# Interface edits in a minibinder for a bacterial Trm112 family protein

The target is a bacterial Trm112 family protein with the sequence: MNIKEMIEEFLVCPKCKGQLELSTINNKTEESNICEYPILICRSCDVYYPIEDDIPVLLIDEARKLDGNN

The starting minibinder has the sequence: SMIVNEANALIREFKRNRKSIRMLMILEPRFENMIRRMKRALREDPTLSSYDKAEIKATLRLVFKNHGAIIKALPE

Predicted starting complex, target first:
Amino acid sequence: MNIKEMIEEFLVCPKCKGQLELSTINNKTEESNICEYPILICRSCDVYYPIEDDIPVLLIDEARKLDGNN
Amino acid sequence: SMIVNEANALIREFKRNRKSIRMLMILEPRFENMIRRMKRALREDPTLSSYDKAEIKATLRLVFKNHGAIIKALPE
């Protein structure tokens, strides 16, 4: 079972119980390279949660605000 | 490893008590603490082999799965 199936079947936002969306963000490394990192978005809370080594970090205090680029 | 055994025991406790809202309220914060401990071990424990890390990561996915089930079952 891959992480997308886990999201659809049993992972929920720990804050609102809403469905999570798999996406990516781009970060610049110290070497000026852009790296894409997978994230889980909760659109209801306007936050995202990191995925570290294919492990979704679904804790409320790990939530990060989306940059508001909508 | 020992942390994996503790995590699996916590999962078994959830499965034995999944219909008790009182027990789920007690278990929810224990799942959060287990997640934090396992993440810390992966990040900071220099004694973990590649095998130990893989075992912890696989178990942590199960902890997150069952934590999600607890959250779904608890009242808002």

All structures are computed, and every statement about binding rests on a predicted score for the interface, not on a measurement.

## R to K at position 36 and R to I at position 61

The candidate with these two edits scores level with the parent sequence, here the starting design, and is not carried forward. On binder helix 2, K36 keeps the arginine's contact with target L59 and its salt bridge to target D61. On helix 3, I61 rests against target M6, which R61 only grazes.

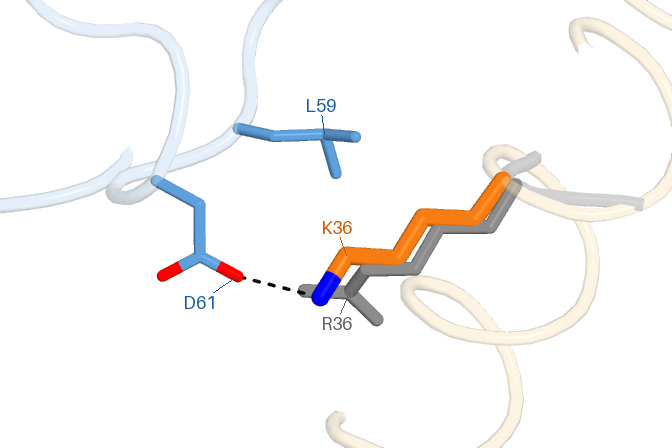
R to K at binder position 36 near target L59 and D61, with the old side chain gray, the new one orange and target residues blue. Throughout, dashed lines are the polar contacts of just the one model drawn; a bond that most other predictions lack is treated as absent in the text.

## K to D at position 72

This helix 3 edit scores below the parent sequence and is dropped. Binder K72 lies against target F10 and V12 and hydrogen-bonds to the backbone of target E9. The candidate cannot be placed reliably, but a short, acidic side chain would probably lose that reach and face repulsion from E9.

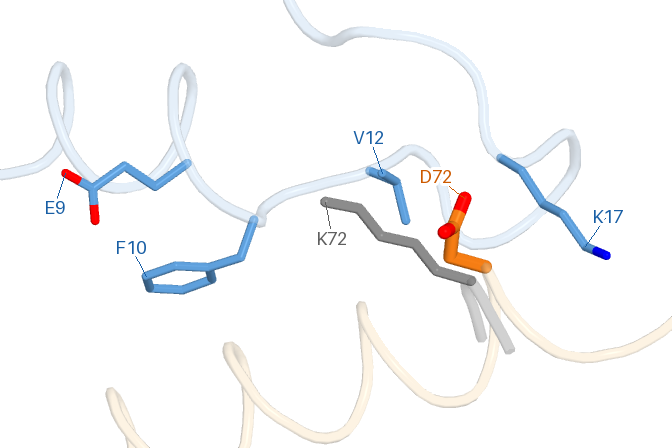
K to D at binder position 72, with target E9, F10, V12 and K17.

## K to N at position 57

With asparagine at this helix 3 site, the candidate scores below the parent sequence. Binder K57, which is retained, touches target I55 and forms a salt bridge with target D53. The new pose is uncertain, so the loss of charge and length is only a likely explanation.

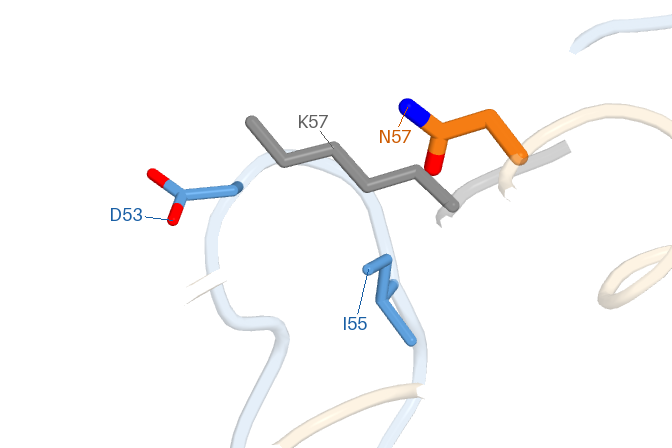
K to N at binder position 57, with target D53 and I55.

## R to Y at position 61 and I to Q at position 71

Together, these helix 3 edits score below the parent sequence and are set aside. Binder R61 is peripheral, whereas I71 sits against target V12, P14 and K17. Replacing that hydrophobic side chain with a polar one may be costly, but no dependable pose emerges and either edit could be responsible.

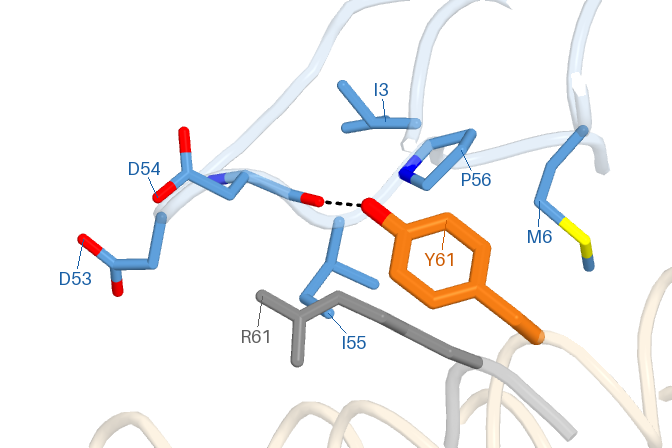
R to Y at binder position 61, with target M6, D53, D54 and I55.

## K to I at position 57 and G to W at position 68

The candidate scores below the parent sequence, which stays in place. Isoleucine cannot reproduce the salt bridge from binder K57 to target D53, and tryptophan adds a large ring where G68, also on helix 3, skims target F10 and V12. The geometry is unresolved and the two effects cannot be separated.

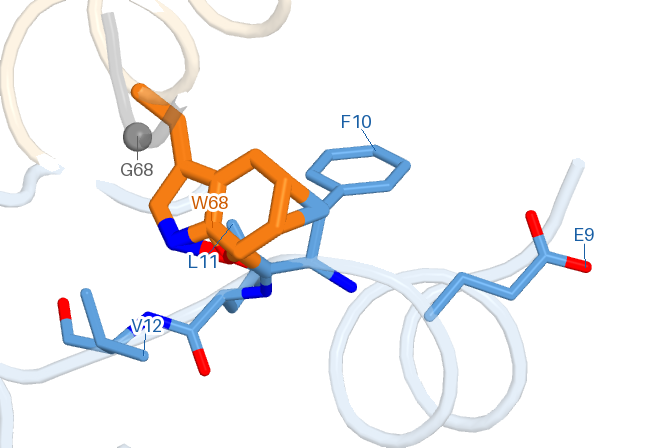
G to W at binder position 68, with target E9, F10, L11 and V12.

## K to N at position 57 and I to D at position 71

This pair scores below the parent sequence and is discarded. Aspartate would put a charge where binder I71 meets the nonpolar target residues V12 and P14, although its placement is uncertain. Because N57 is unfavorable alone, the result says little about D71.

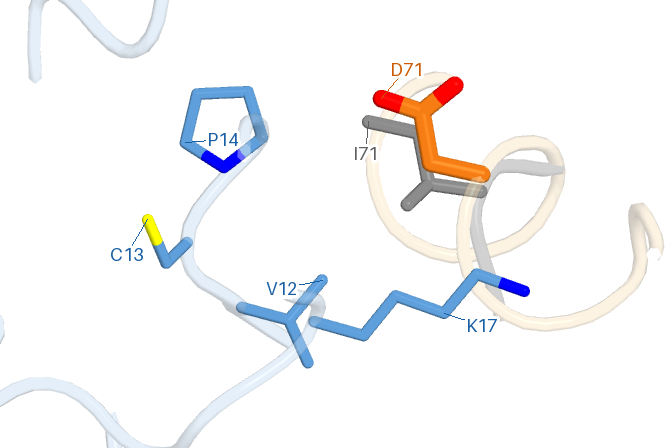
I to D at binder position 71, laid onto the pose of the parent sequence, with target V12, C13, P14 and K17.

## R to N at position 36 and K to R at position 57

Combined, the edits score below the parent sequence, and neither is kept. Binder N36 lacks the charge to pair with target D61, while R57 could in principle still pair with target D53. The first edit is thus the likelier cause, but there is no trustworthy pose to support this.

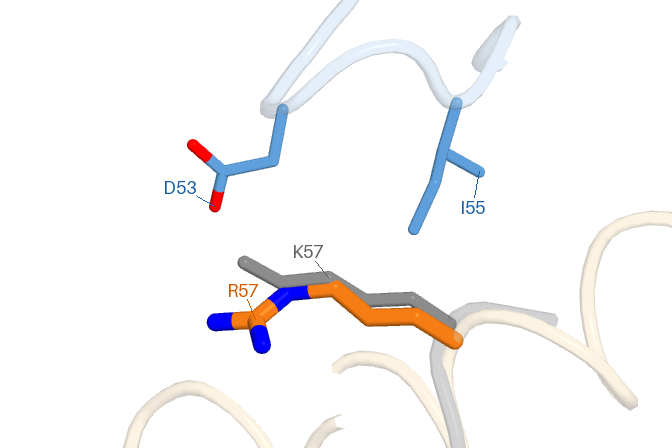
K to R at binder position 57, with target D53 and I55.

## L to K at position 60

Lysine at this helix 3 position scores below the parent sequence, so leucine stays. Binder L60 makes a hydrophobic contact with target I55. The model does not settle on a pose for the candidate, but a charged group is plausibly a poor partner for that nonpolar side chain.

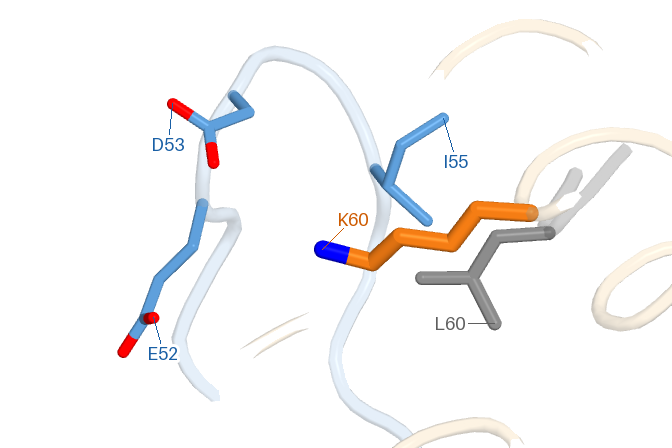
L to K at binder position 60, with target E52, D53 and I55.

## G to R at position 68

The arginine candidate scores below the parent sequence and is not adopted. Binder G68 makes only glancing contact with target F10 and V12. Arginine may be too long or too polar for these hydrophobic surroundings, though its position is not reliably predicted.

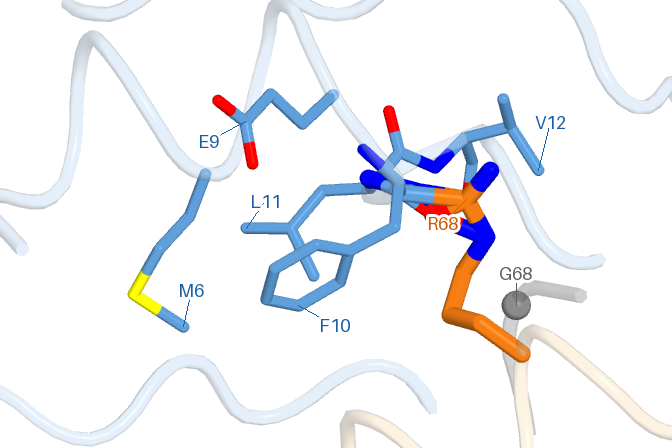
G to R at binder position 68, with target M6, E9, F10, L11 and V12.

## R to A at position 36

Shortening this side chain gives a candidate that scores below the parent sequence, and R36 is kept. Alanine cannot form the salt bridge to target D61 and offers less surface to target L59. Even without a firm pose, the single edit suggests that the length, the charge or both matter here.

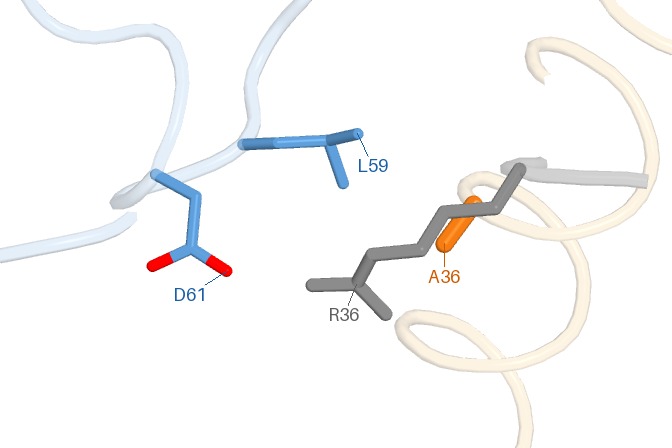
R to A at binder position 36, with target L59 and D61.

## L to W at position 60

This candidate scores on a par with the parent sequence and does not replace it. Binder W60 leans on target I55, as leucine does. Taken with the lysine result, this suggests a site that needs hydrophobic character but gains nothing from extra bulk.

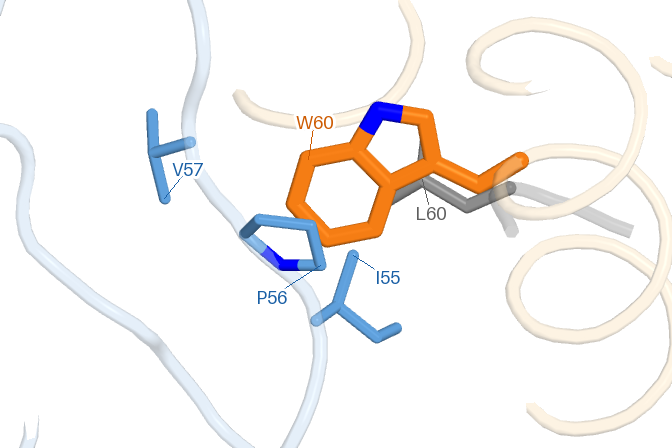
L to W at binder position 60, with target I55, P56 and V57.

## R to H at position 61

Histidine scores about the same as the parent sequence, which is retained. Where binder R61 brushes target M6, D53 and D54, H61 contacts M6 more fully and hydrogen-bonds to the D54 backbone. Binder K57 meanwhile loses its contact with target I55, which may offset those gains.

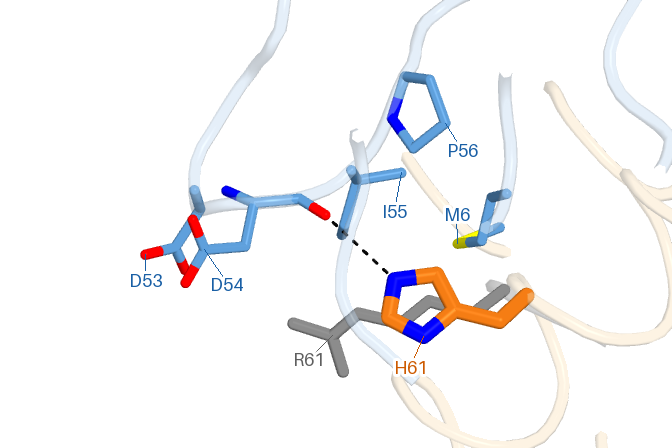
R to H at binder position 61, with target M6, D53, D54, I55 and P56.

## K to Y at position 39 and F to W at position 64

The two aromatic edits score level with the parent sequence and are not carried forward. On binder helix 2, Y39 gives up the lysine's salt bridge to target E52. It extends the contact with target V57 to I55, P56 and L59, and hydrogen-bonds to the backbone of P56 and V57. On helix 3, W64 keeps target I55 and P56 and gains L11, but leaves V57 and L58.

Elsewhere, binder R43 gains a salt bridge to target E62, binder E32 leaves target L59, and binder I71 loses its backbone hydrogen bond to target K17. The gains and losses appear to cancel.

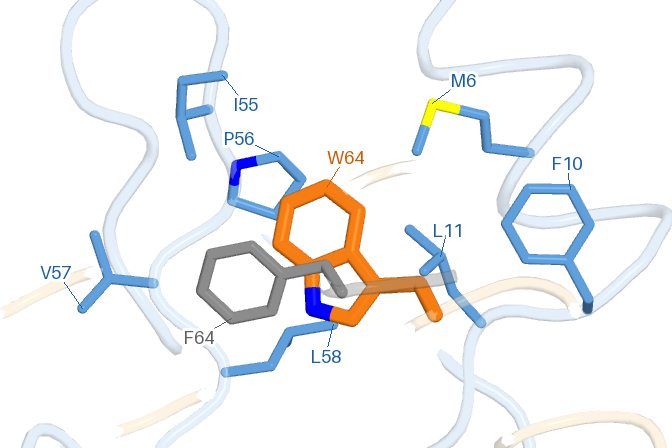
F to W at binder position 64, with target L11, I55, P56, V57 and L58.

## I to W at position 71

Tryptophan here scores below the parent sequence and is dropped. Binder I71 fits against target V12, P14 and K17, with its backbone hydrogen-bonded to K17. The candidate's pose is unreliable, but the ring may be too large for this site, so hydrophobicity alone seems insufficient.

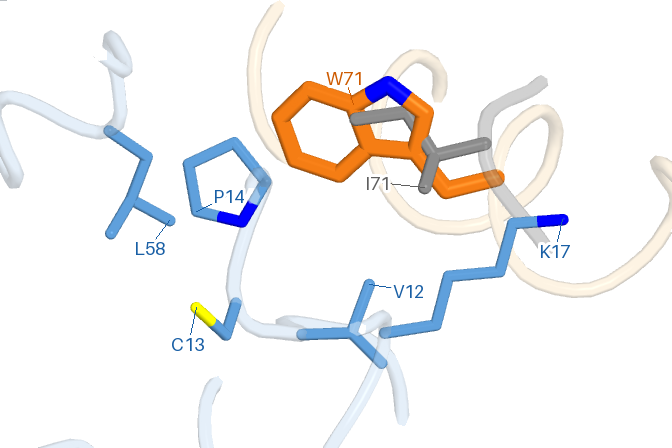
I to W at binder position 71, with target V12, C13, P14, K17 and L58.

## R to N at position 36 and P to E at position 75

This candidate scores below the parent sequence, which again stands. Binder N36 removes the charge facing target D61, and E75 replaces a loop proline that only just reaches target K17. No clear pose is obtained. The result agrees with that for alanine at position 36, although E75 may also contribute.

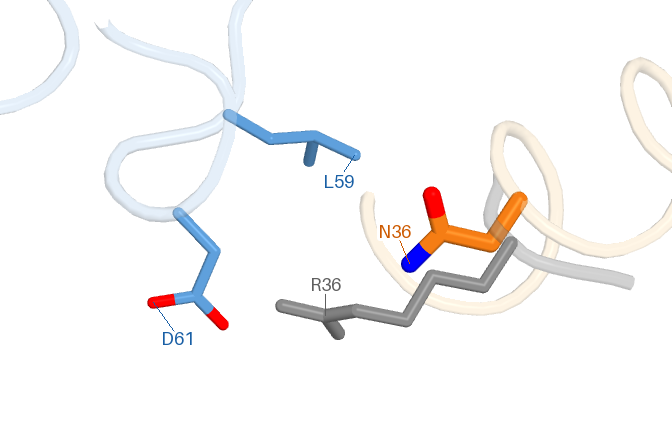
R to N at binder position 36, with target L59 and D61.

## F to L at position 64 and G to L at position 68

The double leucine candidate scores far above the parent sequence and replaces it. Binder L64 keeps the phenylalanine's contacts with target P56 and L58, gives up I55 and V57, and adds F10. One helical turn away, where glycine offered almost no surface, L68 nestles against target F10, L11 and L58. Binder K72 also gains a hydrogen bond to the target F10 backbone, while binder I71 loses contact with target V12.

The leucines probably fill the hydrophobic patch between two target loops more completely. Earlier candidates with arginine or tryptophan at position 68 suggest that added volume is not enough. Neither leucine is tested alone, so the gain belongs to the pair.

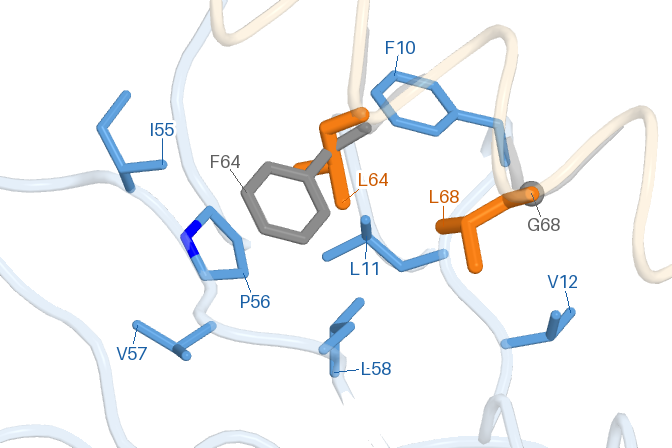
F to L at binder position 64 and G to L at position 68, with target F10, L11, V12 and I55 through L58.

## K to R at position 39

Made on the double leucine background, this edit scores above the parent sequence and is carried forward. Binder R39 preserves the contact with target V57 and the salt bridge to target E52, and adds a salt bridge to target E62. Its longer reach and broad guanidinium group likely let it engage both carboxylates at once.

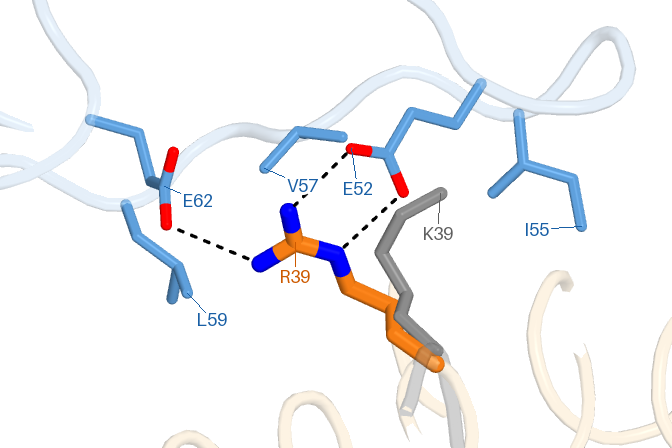
K to R at binder position 39, with target E52, I55, V57, L59 and E62.

## E to S at position 76

Serine at the binder's C terminus scores about even with the parent sequence, so E76 remains. Glutamate lies alongside target K17, whereas serine hydrogen-bonds to it, apparently an equal trade at this loop position.

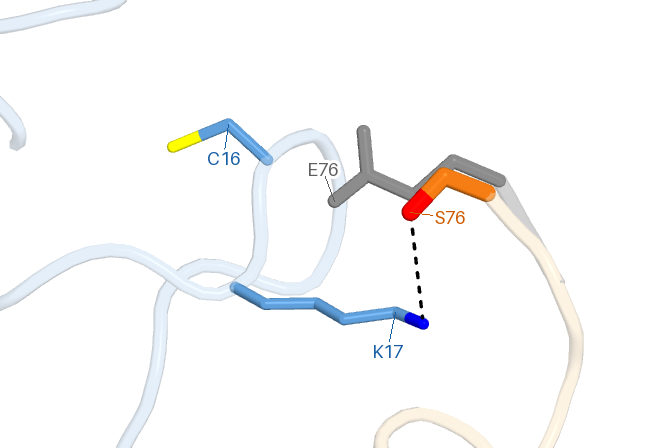
E to S at binder position 76, with target C16 and K17.

## The final sequence and what the predictions favor

The best design carries K to R at position 39, F to L at position 64 and G to L at position 68. It scores far above the starting design, and its interface is predicted with confidence.

Its sequence is: SMIVNEANALIREFKRNRKSIRMLMILEPRFENMIRRMRRALREDPTLSSYDKAEIKATLRLVLKNHLAIIKALPE

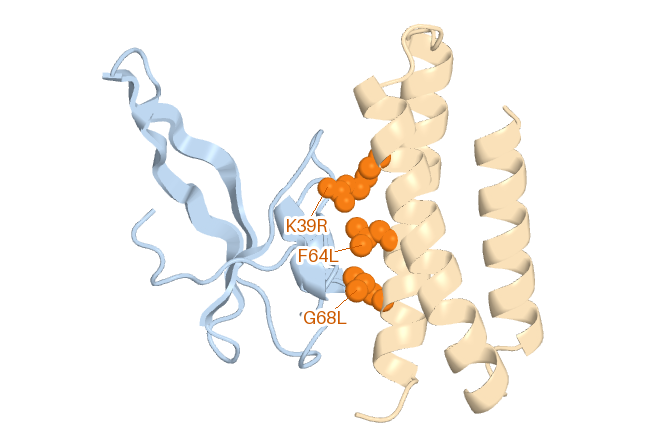
The final complex, with the target pale blue, the binder pale orange and the side chains that differ from the start as orange spheres.

The predictions favor a hydrophobic face on binder helix 3. At its center, leucines at positions 64 and 68 together cover target F10, L11, V12, P56 and L58. On either side, leucine or tryptophan at position 60 meets target I55, and isoleucine at position 71 meets target P14 and K17.

Around this face, they favor long, basic side chains. Binder R39 spans target E52 and E62, and arginine, or apparently lysine, at position 36 pairs with target D61. Binder K72 reaches the target F10 backbone, and binder K57 lies against target D53 and I55, although its salt bridge is absent from the final model. Positions 61 and 76 appear more permissive.

The edits to avoid, by these predictions, are short neutral or acidic replacements at positions 36, 57 and 72, a positive charge at position 60 or 68, and a bulky ring at position 71.